# Swapping side chains in a nanobody against a Mucorales C2 domain-containing protein

The target is a C2 domain-containing protein from Mucorales, or possibly one domain of it.

Target sequence: MFHSAPAGTLNVTLVEGKNLHGEDLVGKNDPYVELWLNKDYKQRSETVQDNNNPVWNKTFTFQINQGSSEHKLYFKVCDKDKVGEDKIGDGHLNISEVFKNQELDTWGDLPAKMGLSSHGKLHFIISFTPSM

Starting nanobody, numbered sequentially along the chain: EVQLVESGGGVVQPGGSLRLSCVASRIGYSLQIAAWYRQTPGNQRDWLATIFPGGRTYYADSVKGRFTVSRDNAKNTVYLQMNSLRPEDTALYYCRDNIHEYWGQGTLVTVSS

Backbone model:
Amino acid sequence: MFHSAPAGTLNVTLVEGKNLHGEDLVGKNDPYVELWLNKDYKQRSETVQDNNNPVWNKTFTFQINQGSSEHKLYFKVCDKDKVGEDKIGDGHLNISEVFKNQELDTWGDLPAKMGLSSHGKLHFIISFTPSM
Amino acid sequence: EVQLVESGGGVVQPGGSLRLSCVASRIGYSLQIAAWYRQTPGNQRDWLATIFPGGRTYYADSVKGRFTVSRDNAKNTVYLQMNSLRPEDTALYYCRDNIHEYWGQGTLVTVSS
């Protein structure tokens, strides 16, 4: 239905990744994550070297305008190790529930093409603090 | 500026317990997403546990089952209960505000026989 978010601060904690792997499924990655509500304002994590199950425990802050329609968190996982920054996978989460319940603990999948195994998943804990 | 002040460190024998506290010192400031880290000399800080405003917690595998993080919002305080301590738990323990990225100065825990 309608969800008129009040103005406030959205805190997205990127806890960890599990079983991150690219198209070729070999070797360990140097993963980092880009995430955004709006592609004009992306934020990124540090790179965790040589680890397909990285722990970041990093909180990203986004400002939410009153009545915002930005109800999806987009994310992309890249491997810093290869030639340039190769994409491991991407995905998104519907976060509209967080504006009512103020907290969401969930995993975001990194879907694979053609019904193969996923490229792993990311653990997010998302909270919302309304402004007065 | 906000100061996070850790306390409760000390010397204990293996198998012992300690409870660390982290209090934020500024009126009107609320510690929301808090984390505990530890550091040994020459190494990076290792994440241990995070606690959220609603009380949800989550832990590094190395301490799961032995360490418990909790909070008292009325006192603006976060705790780390450490049980079944081992010599490898010897470290400087830090509290962190995950939103504003403030760190305390740390409290030393020494586990020795």
């Amino acid at each position: 239905m309608f969800h008129s978010a009040p103005a406030g601060t959205l805190n997205v904690t990127l806890v960890e990744g599990k079983n991150l792997h690219g198209e070729d499924l070999v070797g360990k990655n140097d993963p980092y994550v880009e995430l955004w509500l709006n592609k004009d304002y992306k934020q990124r994590s540090e790179t965790v070297q040589d680890n397909n199950n990285p722990v970041w425990n990093k909180t990203f802050t986004f400002q939410i305008n009153q009545g915002s329609s930005e109800h999806k968190l987009y994310f992309k996982v890249c491997d810093k190790d290869k030639v340039g920054e190769d994409k491991i996978g991407d995905g998104h989460l519907n976060i509209s529930e967080v504006f009512k319940n103020q907290e969401l603990d969930t995993w975001g999948d990194l879907p694979a093409k053609m019904g193969l195994s996923s490229h792993g998943k990311l653990h997010f804990i998302i909270s919302f603090t309304p402004s007065m | 500026e906000v100061q996070l002040v850790e306390s409760g460190g000390g010397v204990v024998q293996p198998g012992g317990s300690l409870r660390l506290s982290c209090v934020a010192s500024r009126i009107g400031y609320s510690l929301q997403i808090a984390a505990w880290y530890r550091q040994t000399p020459g190494n990076q800080r290792d994440w241990l546990a995070t606690i959220f405003p609603g009380g949800r917690t989550y832990y590094a595998d190395s301490v799961k089952g032995r360490f418990t993080v909790s909070r008292d919002n009325a006192k603006n305080t976060v705790y780390l209960q450490m049980n079944s301590l081992r010599p490898e738990d010897t470290a400087l323990y830090y509290c962190r505000d995950n939103i504003h990225e403030y760190w305390g100065q740390g409290t030393l825990v020494t586990v020795s026989s």

All structures and binding outcomes here are computed predictions, with no experiment behind them.

## CDR2 and CDR1

In the first trial, the binder is changed by F52W in CDR2, and what follows for predicted binding is a large impairment. F52 lies against the target's T13 and I125, whereas the tryptophan variant cannot be placed reliably on the target. A phenyl ring suits this partly nonpolar strand surface, and the larger indole may not fit. The starting design remains the parent, the best design so far, on which the next swap is made.

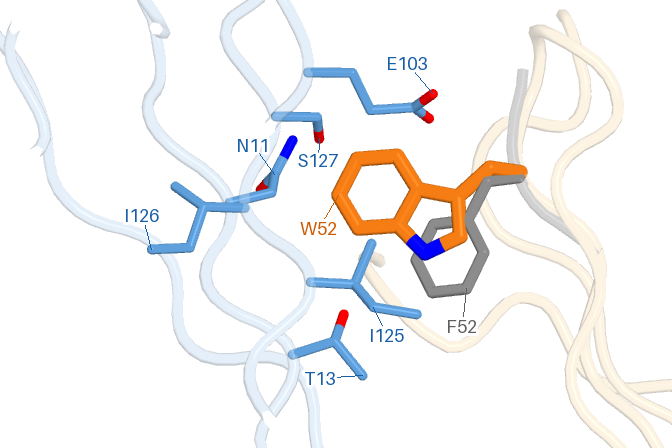
F52W laid onto the parent's pose, with the old side chain in gray, the new one in orange and target residues, including T13 and I125, in blue. Throughout, dashed lines are the polar contacts of just the one model drawn; a bond that most other predictions lack is treated as absent in the text.

The next swap, R56H in CDR2, stabilizes the modelled complex. Arginine rests against the target's D105 and forms a salt bridge with it. Histidine stays against D105, hydrogen-bonds to it and also meets the target's I125. Its compact ring seems to serve both an acidic and a hydrophobic neighbour, which may outweigh the lost salt bridge. R56H is carried forward.

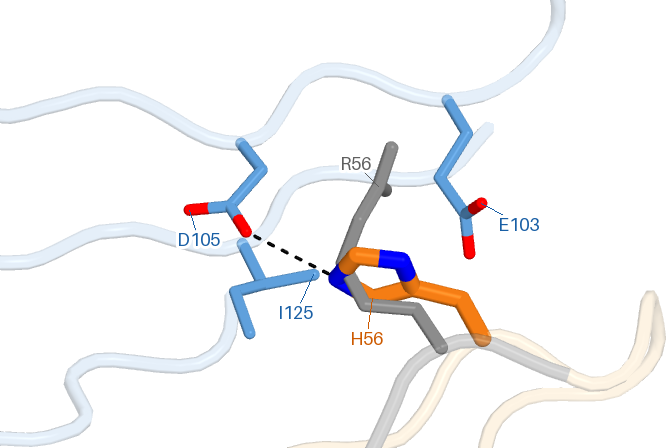
R56H beside target residues E103, D105 and I125.

After Q32I in CDR1, predicted binding is about on par with the parent's. Glutamine only grazes the target's N11 and T129, and isoleucine grazes T129 alone. With so little contact, the polarity of this side chain probably matters little. The parent keeps Q32.

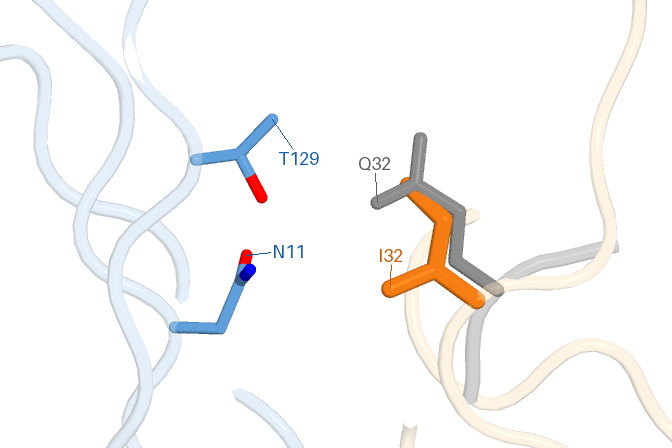
Q32I with target residues N11 and T129.

In the G54R variant, computed recognition of the target is improved over the parent. Glycine at this CDR2 position has no lasting contact, while arginine hydrogen-bonds to the target's Q102 and lies along E103. The gain plausibly comes from a long polar side chain reaching surface that glycine cannot, perhaps helped by the nearby negative charge. G54R joins R56H in the parent.

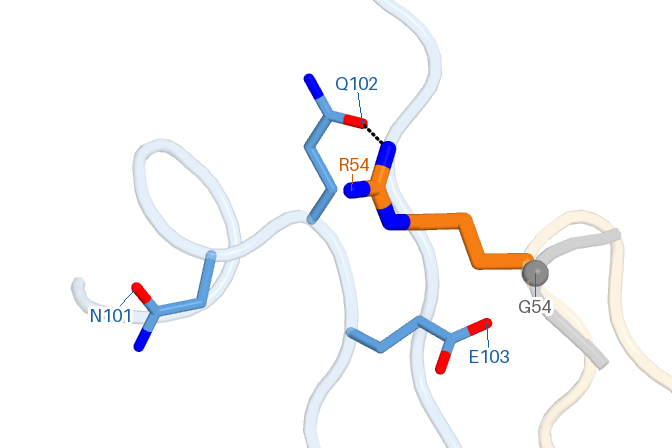
G54R near target residues N101, Q102 and E103.

## The polar side chains of CDR3

N98L is predicted to make binding much weaker. The binder's N98 hydrogen-bonds to the target's N57, at both backbone and side chain, and to T59. With leucine, no dependable bound arrangement emerges. Leucine is close to asparagine in shape, but its side chain cannot form hydrogen bonds, which suggests that the amide is what this polar strand needs. The swap is dropped.

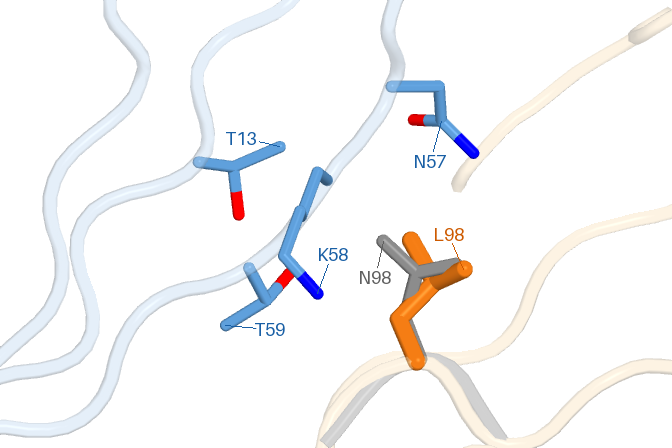
N98L laid onto the parent's pose, with target residues T13, N57, K58 and T59.

The binder is next changed by E101Q, and a large impairment of predicted binding follows. Its E101 forms a salt bridge with the target's K58, which glutamine hardly reaches. Since the two side chains are nearly the same size, the missing negative charge is the likely cause. E101 stays.

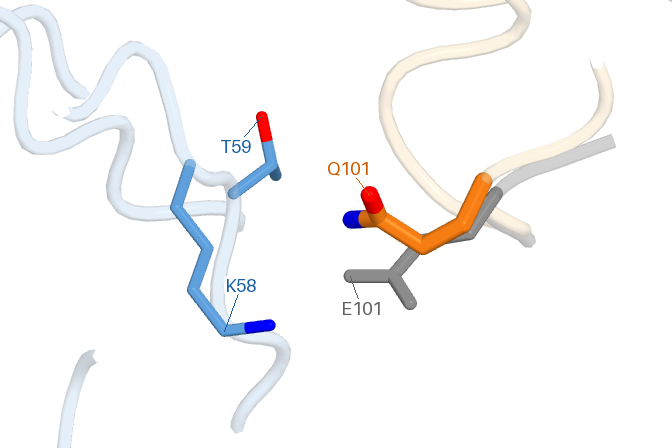
E101Q with target residues K58 and T59.

## The strand surface around target V15 and N11

Y58V, in CDR2, stabilizes the predicted complex. Tyrosine lies against the target's V15, H123 and I125 and hydrogen-bonds to E16. Valine retains only the hydrophobic contacts with V15 and I125, so the contacts alone do not explain the gain. One possibility is that a short, branched side chain lets the surrounding surfaces settle together more comfortably. The parent now carries R56H+G54R+Y58V.

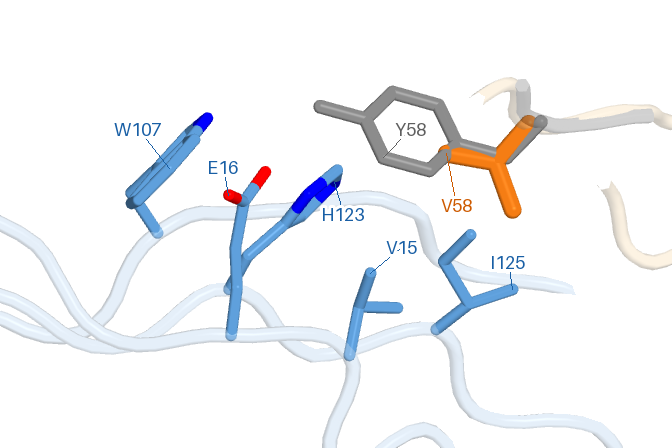
Y58V among target residues V15, E16, H123 and I125.

Modelled binding after I33H, in CDR1, is worse than the parent's. Both side chains sit against the target's N11, but in the variant the binder's R96 loses its hydrogen bond to the backbone of target N57. The flat, polar ring may nudge CDR3 out of position, so a swap can preserve its own contact and still carry a cost elsewhere. I33 is retained.

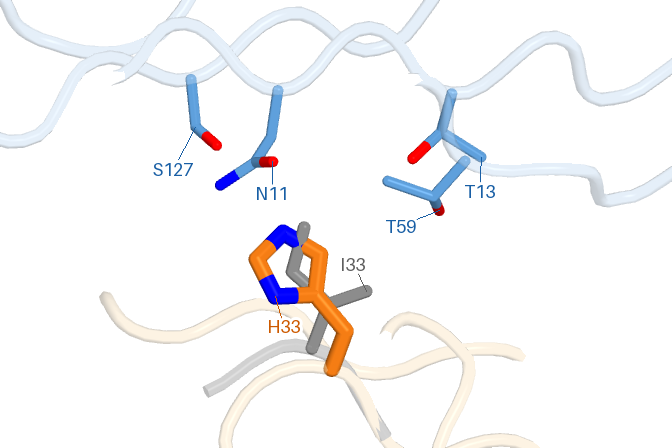
I33H with target residues N11, T13, T59 and S127.

In the V58L variant, predicted recognition is far poorer than in the parent. Leucine meets the target's V15 and I125 as valine does, but the binder's framework residue W47 loses contact with V15. Leucine extends farther and branches differently, which may disturb the packing beside it. As valine also outperforms tyrosine, a compact shape appears to matter here beyond hydrophobicity. V58 stays.

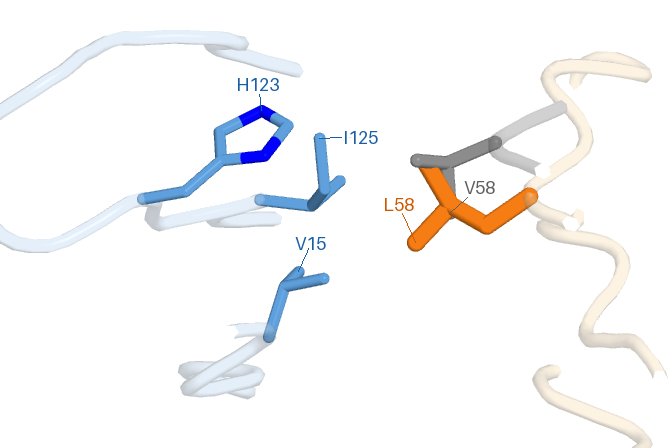
V58L beside target residues V15, H123 and I125.

## CDR3 along target N57 to T61

Tried on the current parent, N98L again makes predicted binding much weaker. Leucine only brushes the target's N57 and T59, where asparagine forms hydrogen bonds. The effect also spreads: the binder's W47 and V58 lose contact with target V15, and its R96 loses the bond to the backbone of target N57. This suggests that N98 helps seat the wider interface, and it is kept.

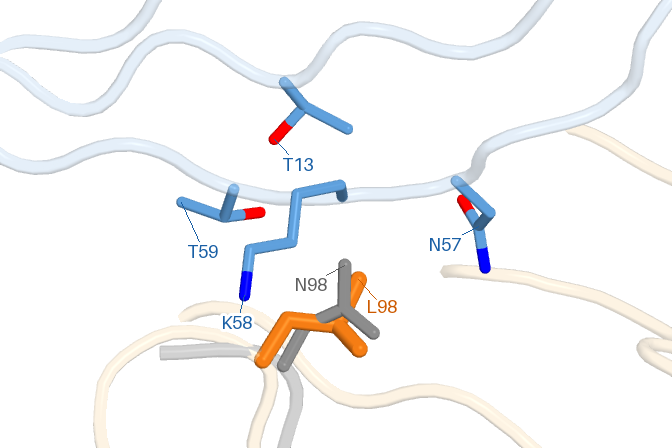
N98L with target residues T13, N57, K58 and T59.

At the neighbouring position, I99Y destabilizes the computed complex. Isoleucine skims the target's N11, T59 and T61, while tyrosine presses against T61. Meanwhile the binder's I33 shifts from target N11 to T59, and its R96 loses the bond to the backbone of target N57. The bulky ring seems to gain its contact at the expense of its neighbours' placement. The parent is unchanged.

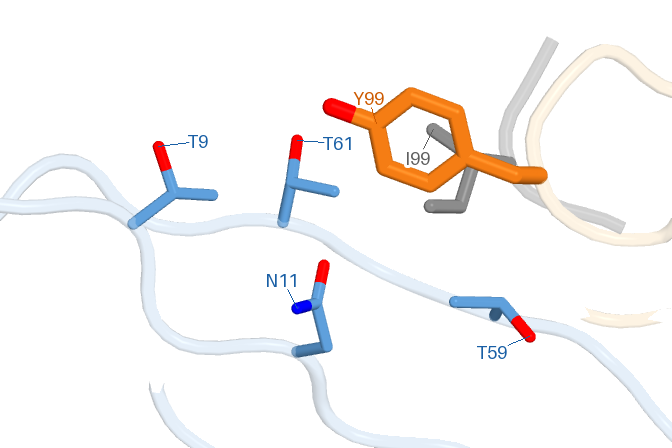
I99Y near target residues T9, N11, T59 and T61.

## Contacts at target Q102 and N11

After R54K in CDR2, binding is expected to be roughly on par with the parent's. Arginine hydrogen-bonds to the target's Q102, whereas lysine simply rests against it. That bond therefore looks dispensable, and the advantage over glycine may lie in the length or positive charge that both residues share. The parent keeps R54.

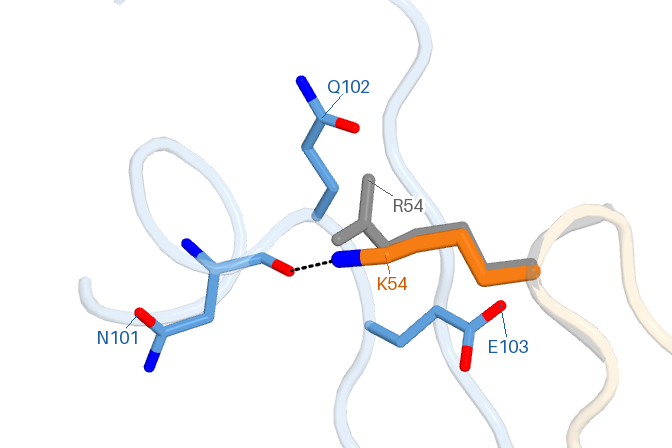
R54K with target residues N101, Q102 and E103.

In the I33L variant, modelled recognition is far poorer than in the parent. Isoleucine at this CDR1 position fits against the target's N11, while leucine gives up that contact and only grazes target S127. The two are isomers, so shape is the likely difference. With histidine also faring worse, isoleucine's branch close to the backbone may be what suits this spot. The swap is discarded.

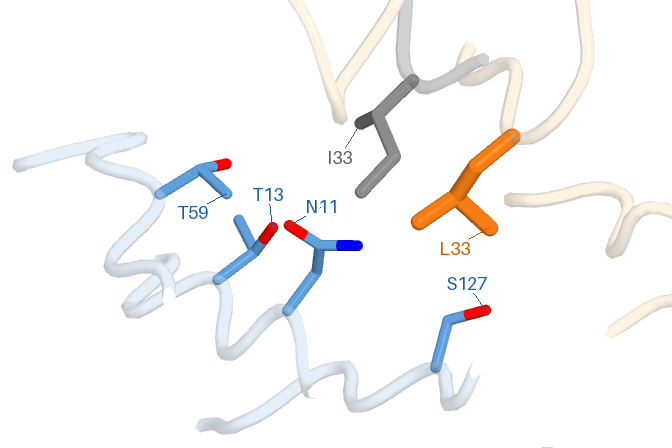
I33L among target residues N11, T13, T59 and S127.

I99S, in CDR3, is predicted to make binding weaker. Isoleucine's light contacts with the target's N11, T59 and T61 vanish with serine, and the binder's R96 loses its bond to the backbone of target N57. Tyrosine costs the same bond, which hints that a moderately sized nonpolar residue here supports the shape of the loop. I99 stays.

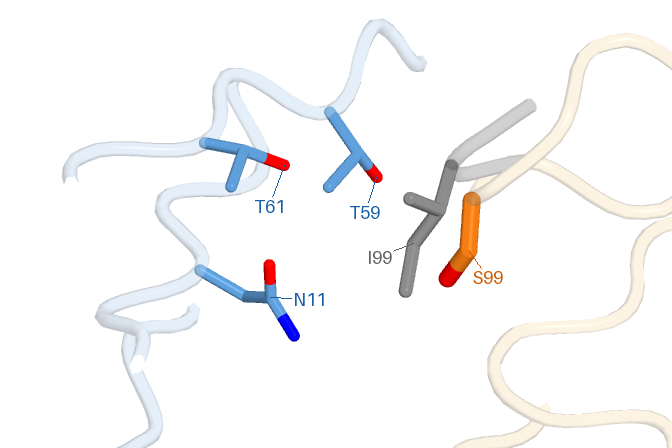
I99S with target residues N11, T59 and T61.

When the binder is changed by I99V, there is essentially no net effect on predicted binding. Valine skims the target's N11, T59 and T61 just as isoleucine does. Unlike serine or tyrosine, it preserves a branched aliphatic shape, which appears to be enough. With no clear gain, the parent stands.

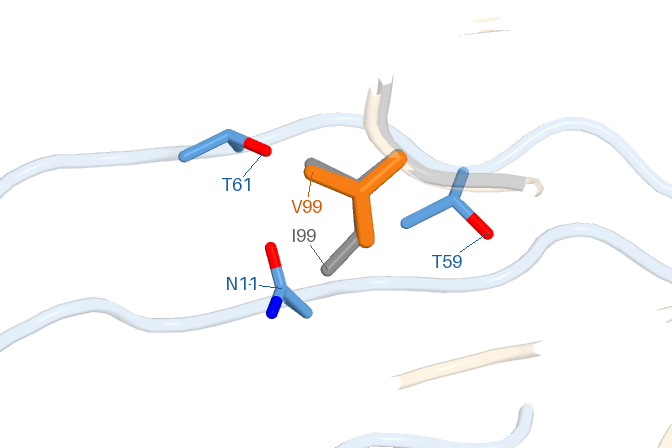
I99V beside target residues N11, T59 and T61.

## The whole interface

The best design carries G54R+R56H+Y58V, all in CDR2, and is predicted to bind far better than the starting nanobody, with a confidently modelled interface.

Final sequence: EVQLVESGGGVVQPGGSLRLSCVASRIGYSLQIAAWYRQTPGNQRDWLATIFPRGHTVYADSVKGRFTVSRDNAKNTVYLQMNSLRPEDTALYYCRDNIHEYWGQGTLVTVSS

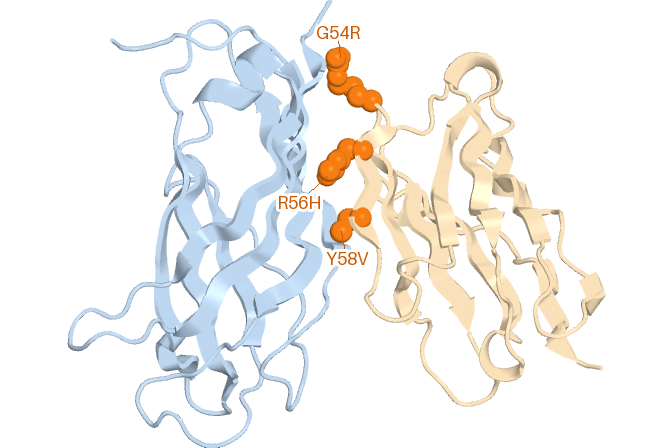
The final complex, with the target in pale blue, the binder in pale orange and the side chains of G54R+R56H+Y58V as orange spheres.

The predictions favor a binder that meets the target's N57, K58 and T59 with matching polar groups: an asparagine at binder position 98 for hydrogen bonds, and a negative charge at 101 for the salt bridge. The binder's Y37, T50 and R96 also hydrogen-bond to target N57, and its W47 covers target V15, V55 and N57, although no trial varies these residues.

Over the target's T13, V15 and I125, they favor closely fitted side chains: phenylalanine at binder position 52, valine at 58 and, at 56, a histidine that also bonds to target D105. A long, basic residue at 54 reaches target Q102. Near target N11, isoleucine is preferred at 33, isoleucine or valine serves at 99, and position 32 accepts glutamine or isoleucine.

The same predictions argue against enlarging the ring at 52, putting leucine at 33, 58 or 98, placing histidine at 33, removing the charge at 101, or making 99 bulky or small and polar. On this target, even a chemically conservative swap can carry a large predicted cost.